Student: Which surface of the target does this minibinder cover?

Tutor: A patch of helices and adjoining loops on ribosomal RNA large subunit methyltransferase H from a Bacteroidia bacterium.

Student: The target's sequence is: MKVELLVIGKVKQGFVNEGIAEYEKRIKHFVKFKINRLPSPKIKSKDEIQIVNAESLKLLSQIDKQDNLILLEIGGKSYNTLQFSKFIDKNINGFGGKTIFLIGGAYGVSDELKKRANHKISMSEFTFTHDMAQLILLEQLYRGYTVLNKIPYHH

The 88-residue starting binder is: NEENLSKESILKIVEEELNAAIKDLAKEVKPEIVKNMKRAVKGTAEIKLAGLGPNPSQAQLVKALKELRQTIGDAVIFLKDAREEQRQ

Computed backbone of the complex, before any changes:
């Protein structure tokens, strides 16, 4: 069983990078975890549709047919902490294979990626920067694991 | 190509052109990445063609094929990037 965060592009802010590294380390205590960070596509287009399609094609190249894909998108299902811990247990631990959390770029993801997703979840109705969304997701994933394993963190 | 295009013929053209374009490159990239890319290009084609409705015009089919050739170009670029990452 493996869990992966799949993202495109560098995190620009130093404090965000430090936070990501900290929660990555903490998550690795519960599950085999890695971040698969892809370079931004070398496509010089101003067209948002072309950018989204190129980004999504690159992301799809990293996703095997059997992988469990969890797409983060505003229209996805919302969870509180206890509900998310149950989601992890049922849909990640219960799956047994590789699970990929995917955060799209600034313009979202292609229709093909949306169709490929096994689950679509939303962290908030608020908008986060791409960098902050990564940090927040990792903190929430860690929190969900602490609840599942009965470790004091969530109150 | 333009005269007798159908959704089925476009899918075949895209598959053949992709395979030809990546023939040598595919030998130097992890097999799973190549397999995933082929599936992604095919899936992109299927969604685009479905979006044309049940009875697309030849003009719509020509435009779709042109756009799918751009997708093939992008796939080649990304597989070249994957090869470079594997080398270092």
């Amino acid at each position: 069983m493996k869990v992966e965060l799949l993202v495109i592009g560098k995190v620009k802010q130093g404090f965000v990078n430090e936070g990501i590294a900290e929660y990555e380390k903490r998550i690795k205590h519960f599950v085999k975890f890695k971040i698969n960070r892809l370079p931004s596509p070398k496509i010089k287009s101003k067209d948002e549709i072309q950018i989204v399609n190129a980004e999504s094609l690159k992301l799809l190249s990293q996703i095997d047919k059997q992988d469990n894909l969890i797409l983060l998108e505003i229209g996805g299902k919302s969870y509180n902490t206890l509900q998310f811990s149950k989601f992890i247990d049922k849909n990640i631990n219960g799956f047994g294979g590789k699970t990929i959390f995917l955060i799209g770029g600034a313009y979202g993801v292609s229709d093909e990626l949306k169709k490929r997703a096994n689950h679509k979840i939303s962290m908030s109705e608020f908008t986060f920067t791409h960098d902050m969304a990564q940090l927040i997701l990792l903190e929430q994933l860690y929190r969900g694991y602490t609840v599942l394993n009965k470790i004091p963190y969530h109150h | 190509n333009e005269e007798n295009l159908s959704k089925e013929s476009i899918l075949k053209i895209v598959e053949e052109e992709l395979n030809a374009a990546i023939k040598d490159l595919a030998k130097e990239v992890k097999p799973e990445i190549v397999k995933n890319m082929k599936r992604a290009v095919k899936g992109t084609a299927e969604i685009k063609l479905a979006g044309l409705g049940p009875n697309p015009s030849q003009a719509q089919l020509v435009k779709a094929l042109k756009e799918l050739r751009q997708t093939i170009g992008d796939a080649v670029i990304f597989l070249k990037d994957a090869r470079e990452e594997q080398r270092q």

How do they meet?

Tutor: Binder helix 2 runs past target L60, S61, D64 and E112, while helix 3 lies over target P41, A54, L57 and K58. All structures and binding effects here are computed, and confirming them would take experiments. We call the best design so far the reference.

Student: Round one is A40P/A75L. Binder A40, in helix 2, rests on target L60, and A75, in helix 3, grazes target L57. I claim this is a better binder. Agree or disagree?

Tutor: Disagree; it is predicted to bind far worse, with no reliable bound arrangement. Proline may disrupt helix 2, or leucine may crowd the interface.

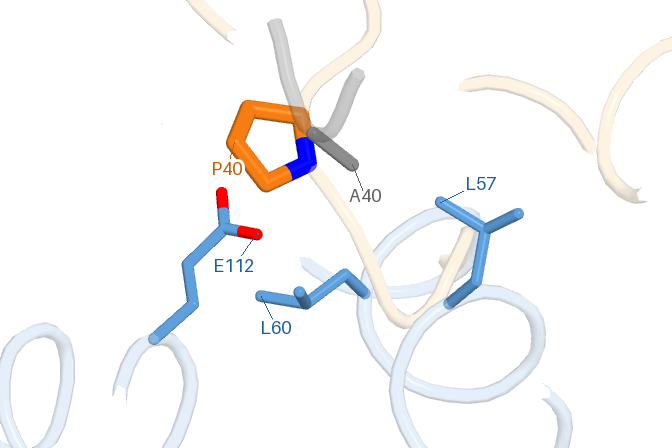
A40P overlaid on the reference pose, with the old side chain gray, the new one orange, and target L57, L60 and E112 blue. Throughout, dashed lines are the polar contacts of just the one model drawn; the description keeps to bonds found in a majority of the models.

Student: In binder helix 2, E32 skims target S61 and D64, and I47 lies against target D111, E112 and K115. If I introduce E32L/I47L, does binding go down?

Tutor: Yes, predicted binding drops sharply. No convincing complex emerges, so contacts cannot tell us which replacement is responsible.

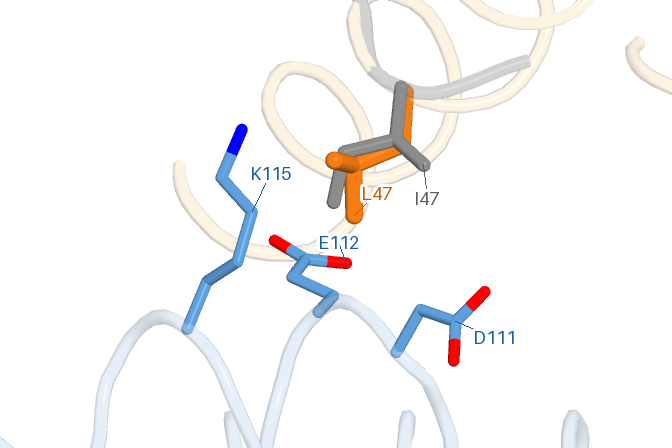
I47L overlaid on the reference pose beside target D111, E112 and K115.

Student: Does I33L/D74F make the binder stickier? I33, in helix 2, brushes target S61 and Q62; D74, in helix 3, hardly reaches target I43, A54 and L57.

Tutor: Yes, stickier in the prediction, and this becomes the reference. L33 meets target S61 and F74 settles on target I43 and A54, though binder R39 loses its hydrogen bond to the target I63 backbone. That nonpolar patch plausibly suits a ring better than a carboxylate, but either replacement could contribute.

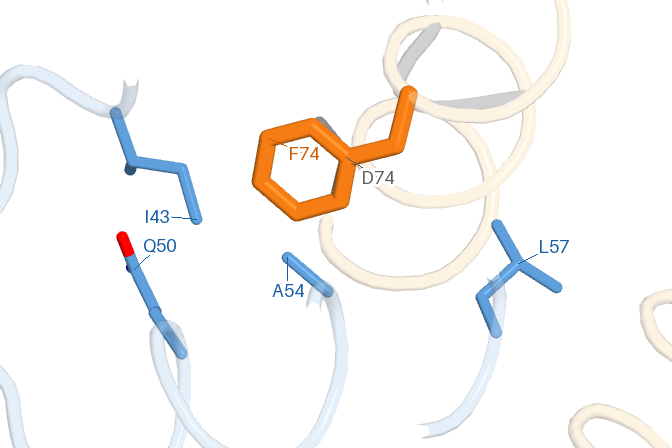
D74F with target I43, Q50, A54 and L57.

Student: Binder R39 leans on target K65, Q70 grazes target Q50, and F74 covers that patch. My claim is that R39K/Q70L/F74Y binds better. Agreed?

Tutor: No, it is modelled as far worse. K39 and L70 make no lasting contact, while Y74 touches target I43, N53 and A54. Losing arginine's reach or partly burying a hydroxyl might be the cost.

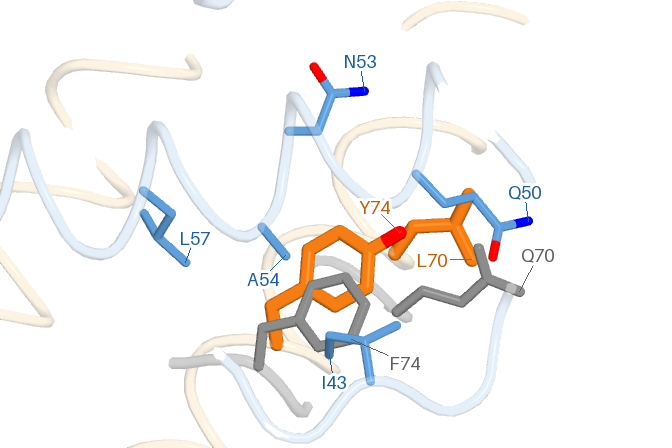
F74Y/Q70L with target I43, Q50, N53 and A54.

Student: Binder I47 sits against target D111, E112 and K115, and F78, in helix 3, against target P41, A54, L57 and K58. Does binding fall with I47H/F78L?

Tutor: Yes, it is expected to fall. H47 keeps only target D111 and L78 loses target A54, although binder Q70 and F74 gain target Q50. Thinner packing at either replaced position could explain it.

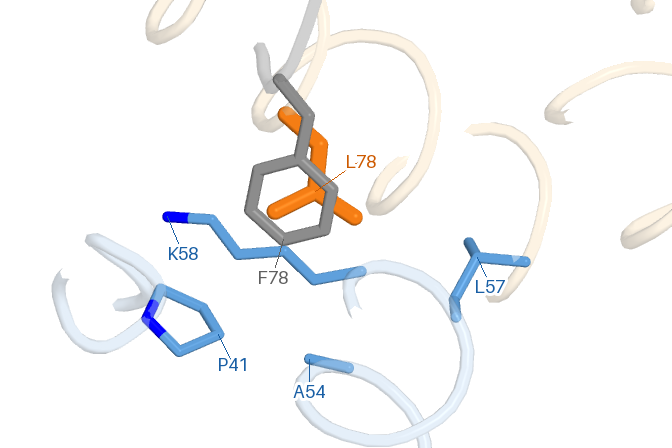
F78L with target P41, A54, L57 and K58.

Student: Is E32P/A75G stickier? Binder E32 is near the like-charged target D64, and A75 just reaches target L57.

Tutor: No, less sticky by prediction. P32 has no stable contact, G75 still grazes target L57, and binder M37 leaves target S61. Proline and glycine both tend to destabilize helices, which may outweigh any relief from repulsion.

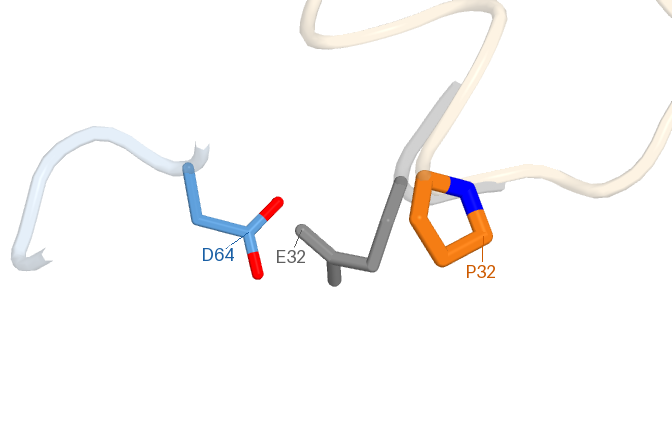
E32P with target D64.

Student: Take A40V/I47P, where the alanine meets target L60 and the isoleucine meets target D111, E112 and K115. I say it beats the reference. Do you agree?

Tutor: I disagree; computed binding is far worse, with no dependable placement. Proline probably distorts helix 2, and branched valine may fit poorly where alanine sits.

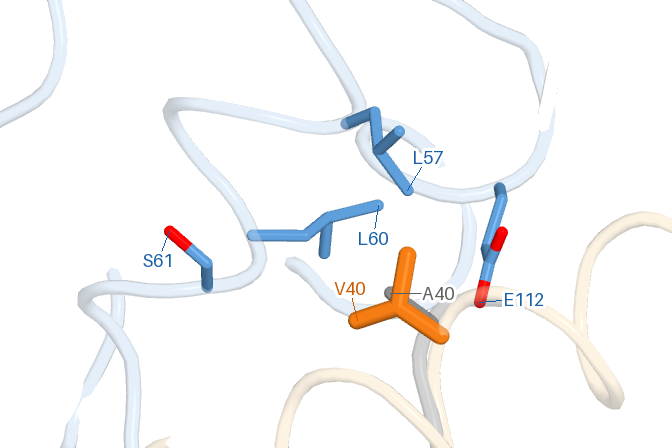
A40V with target L57, L60, S61 and E112.

Student: In helix 2, V41 brushes target L57 and G43 brushes target E112, while helix 3's F78 spans target P41, A54, L57 and K58. Does V41A/G43D/F78K lower binding?

Tutor: Yes, predicted binding plunges, and the binder's position is uncertain. Repulsion is one possibility, since aspartate would land near target E112 and lysine near target K58.

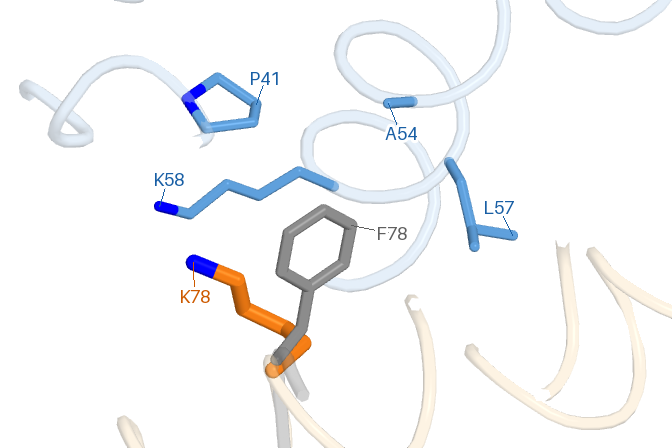
F78K overlaid on the reference pose beside target P41, A54, L57 and K58.

Student: Along helix 2, L33 touches target S61, N36 hydrogen-bonds to target D64 and the S61 backbone, and T44 hydrogen-bonds to target E112. Does L33S/N36D/T44R add stickiness?

Tutor: No, it is modelled as much less sticky. S33 loses contact, D36 faces target D64 with a like charge, and R44 reaches target N53, L57 and E112 as the binder shifts. Giving up the original hydrogen bonds and accommodating a long arginine may both hurt.

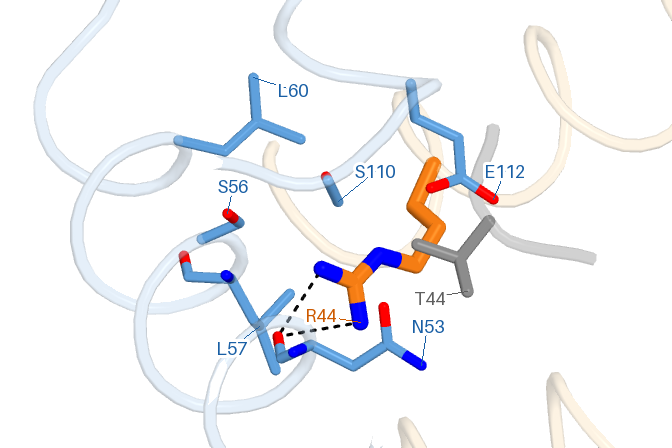
T44R with target N53, L57, L60 and E112.

Student: Binder V41 and Q70 only skim target L57 and Q50, respectively. Claim: V41F/Q70Y is a better binder. Agree or disagree?

Tutor: Disagree; the prediction is far worse. Y70 rests on target Q50, but F41 gains nothing, binder M37 loses target S61, and binder T71 loses target L57. The added bulk seems to disturb neighbouring packing.

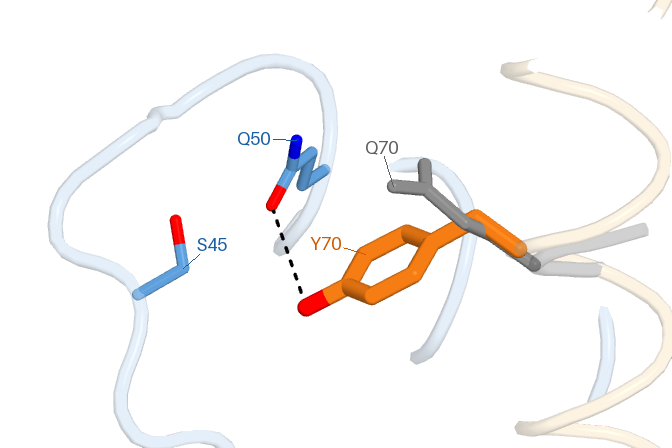
Q70Y with target S45 and Q50.

Student: In helix 3, F78 covers target P41, A54, L57 and K58, while D81 has no consistent partner. If I introduce F78L/D81E, does binding go down?

Tutor: No, predicted binding goes up, giving a new reference. L78 keeps all but target A54. E81 hydrogen-bonds to the target K42 backbone and forms a salt bridge with target K58. Glutamate's extra carbon probably supplies reach that aspartate lacks, though its effect is not isolated.

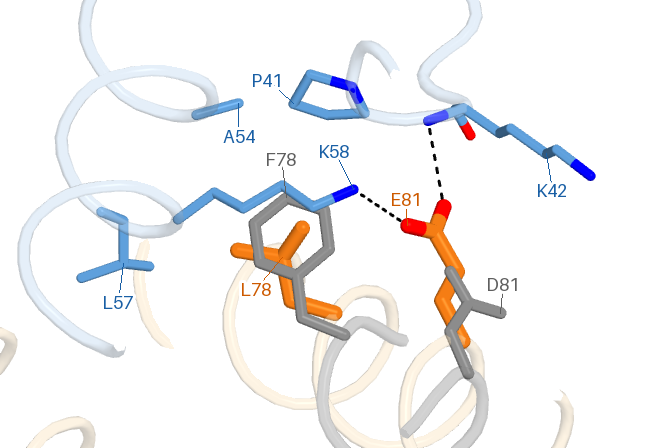
F78L/D81E with target P41, K42, L57 and K58.

Student: Binder F74 now touches target I43, Q50, N53 and A54, and L78 touches target P41, L57 and K58. Does F74M/L78H make it stickier?

Tutor: No, it is expected to be less sticky. M74 meets target A54 and L57. H78 keeps leucine's partners and hydrogen-bonds to the target A54 backbone, but binder E81 releases target K42. The new bond may not repay that loss and the missing phenyl ring.

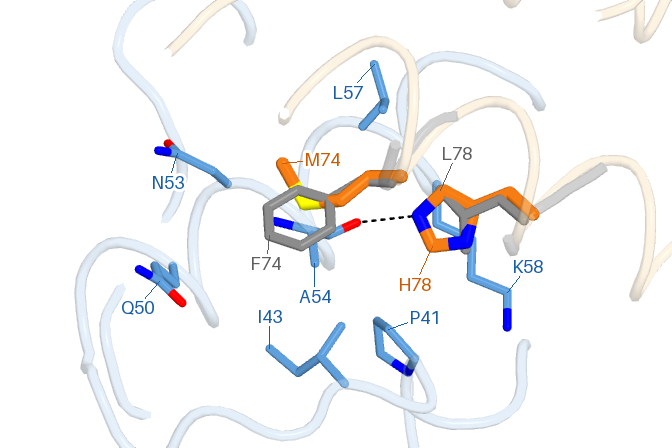
L78H/F74M with target P41, I43, A54, L57 and K58.

Student: Binder N36 hydrogen-bonds to target S61 and D64, and F74 lies on target I43, Q50, N53 and A54. I propose that N36F/F74L binds better. Agreed?

Tutor: No, computed binding is far worse. F36 touches target S61 without either hydrogen bond, L74 keeps just target N53 and A54, and binder T44 loses its backbone hydrogen bond to target E112. Lost polar bonds and reduced coverage could both matter.

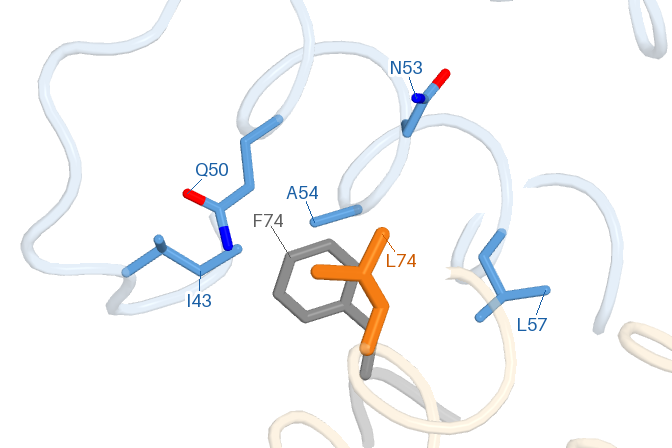
F74L with target I43, Q50, N53 and A54.

Student: Does binding drop with A40V/L78R? A40 rests on target L60, and L78 on target P41, L57 and K58.

Tutor: Yes, steeply in the prediction, leaving no trustworthy complex. Arginine may repel target K58. Both variants containing A40V fare badly, suggesting limited room there, but each carries another suspect replacement.

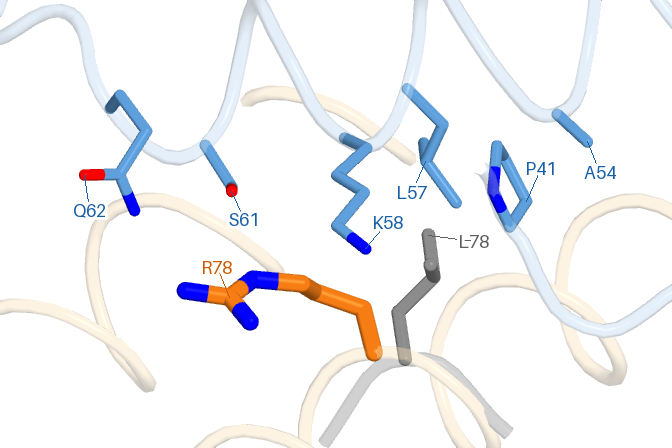
L78R with target P41, L57, K58 and S61.

Student: A20, in binder helix 1, has no regular target contact; L33 meets target S61, and G43 skims target E112. Is A20E/L33I/G43T stickier?

Tutor: Yes, it is modelled as stickier and becomes the reference. E20 and I33 have no stable partners, and T43 only grazes target L60, so their contacts do not explain the gain. Elsewhere, binder N36 loses its hydrogen bonds, while binder R39 bonds to the target S61 backbone and forms a salt bridge with target D64. That rearrangement may help.

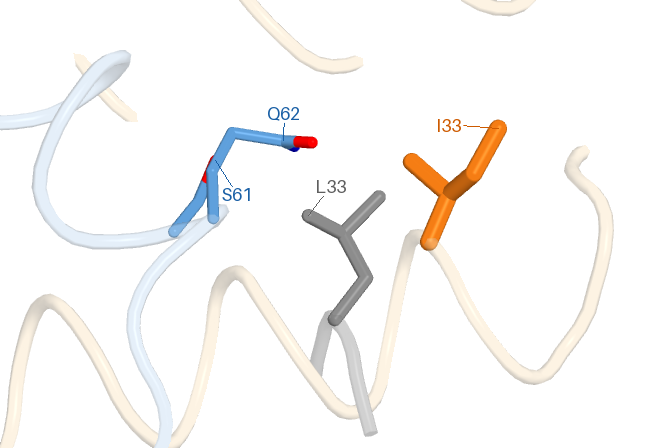
L33I with target S61 and Q62.

Student: Binder T44 touches target E112, I47 touches target E112, K115 and R116, and A75 brushes target L57. Claim: T44H/I47D/A75E beats the reference. Agree or disagree?

Tutor: Disagree; it is predicted to bind far worse and finds no clear seat. Carboxylates beside target E112 and the nonpolar L57 are probably unwelcome, and histidine may be too bulky.

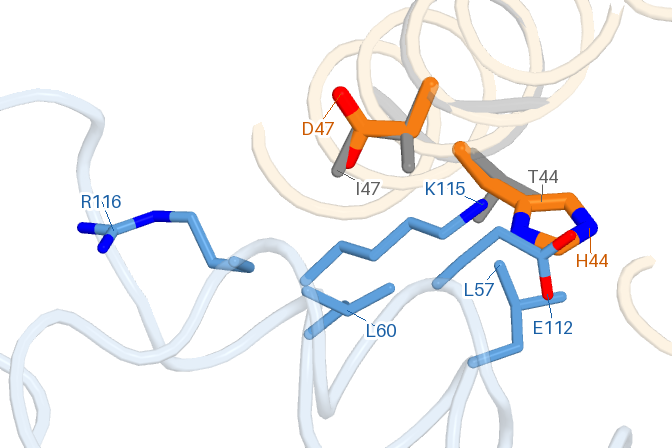
I47D/T44H overlaid on the reference pose beside target L57, E112, K115 and R116.

Student: Binder N36 rests on target S61, while R39 bonds to the target S61 and I63 backbones and pairs with target D64. If I introduce N36F/R39T, does binding go down?

Tutor: Yes, modelled binding falls a long way, with no credible docking. Threonine presumably lacks the length and charge for arginine's network, although N36F may share the blame.

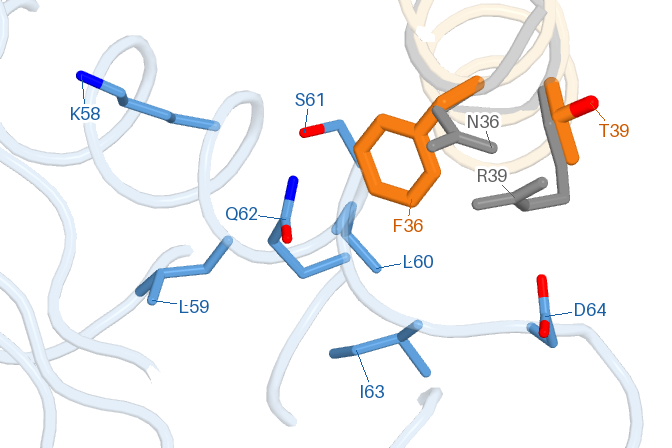
R39T/N36F overlaid on the reference pose beside target S61, I63 and D64.

Student: Does I47V/F74W make it stickier? I47 contacts target E112, K115 and R116; F74 contacts target Q50, N53 and A54.

Tutor: No, less sticky by prediction. V47 loses target R116. W74 trades target N53 for I43, which binder I77 no longer touches. Valine may be too short, or tryptophan may crowd its neighbour.

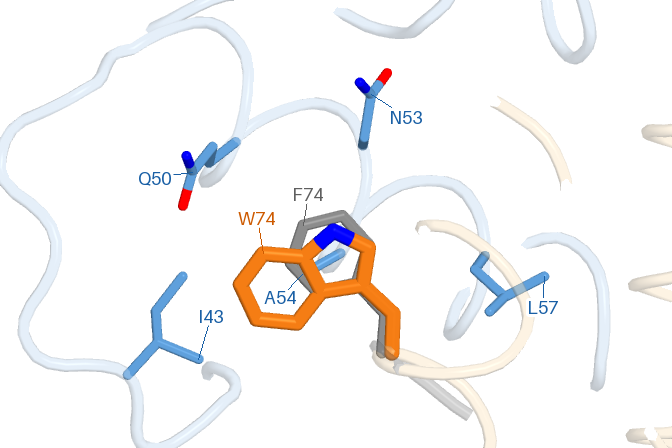
F74W with target I43, Q50, N53 and A54.

Student: Which design comes out best overall?

Tutor: The one carrying A20E/G43T/D74F/F78L/D81E, with position 33 back to isoleucine. It is predicted to bind far better than the start, with a confidently modelled interface. Its sequence is: NEENLSKESILKIVEEELNEAIKDLAKEVKPEIVKNMKRAVKTTAEIKLAGLGPNPSQAQLVKALKELRQTIGFAVILLKEAREEQRQ

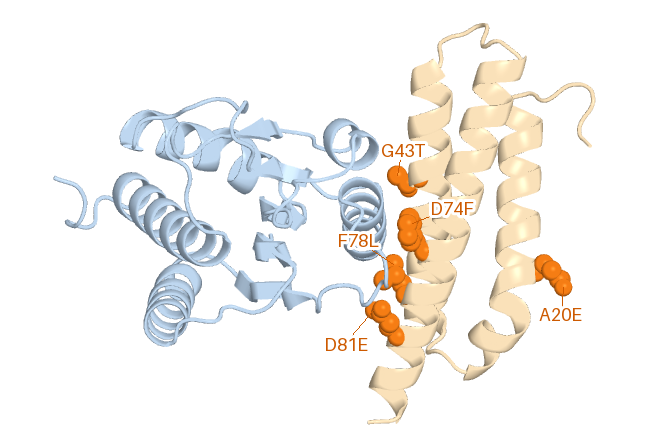
The final complex, with the target pale blue, the binder pale orange, and side chains that differ from the start as orange spheres.

Student: So what does this target want from a binder?

Tutor: The predictions favor a largely nonpolar centre with charged edges. Binder M37, V41, T71 and L78 surround target L57, small A40 fits against target L60, and I47 lies along target E112, K115 and R116. Phenylalanine at 74 covers target Q50, N53 and A54. At the edges, long side chains form salt bridges: binder R39 with target D64, K48 with target E112, and E81 with target K58.

Because replacements come in groups, individual preferences remain inferences. Still, the predictions favor keeping modest polar residues at binder 36 and 44, and avoiding helix prolines, extra bulk at 40, 41 and 75, positive charge at 78, and acids facing target D64 or E112.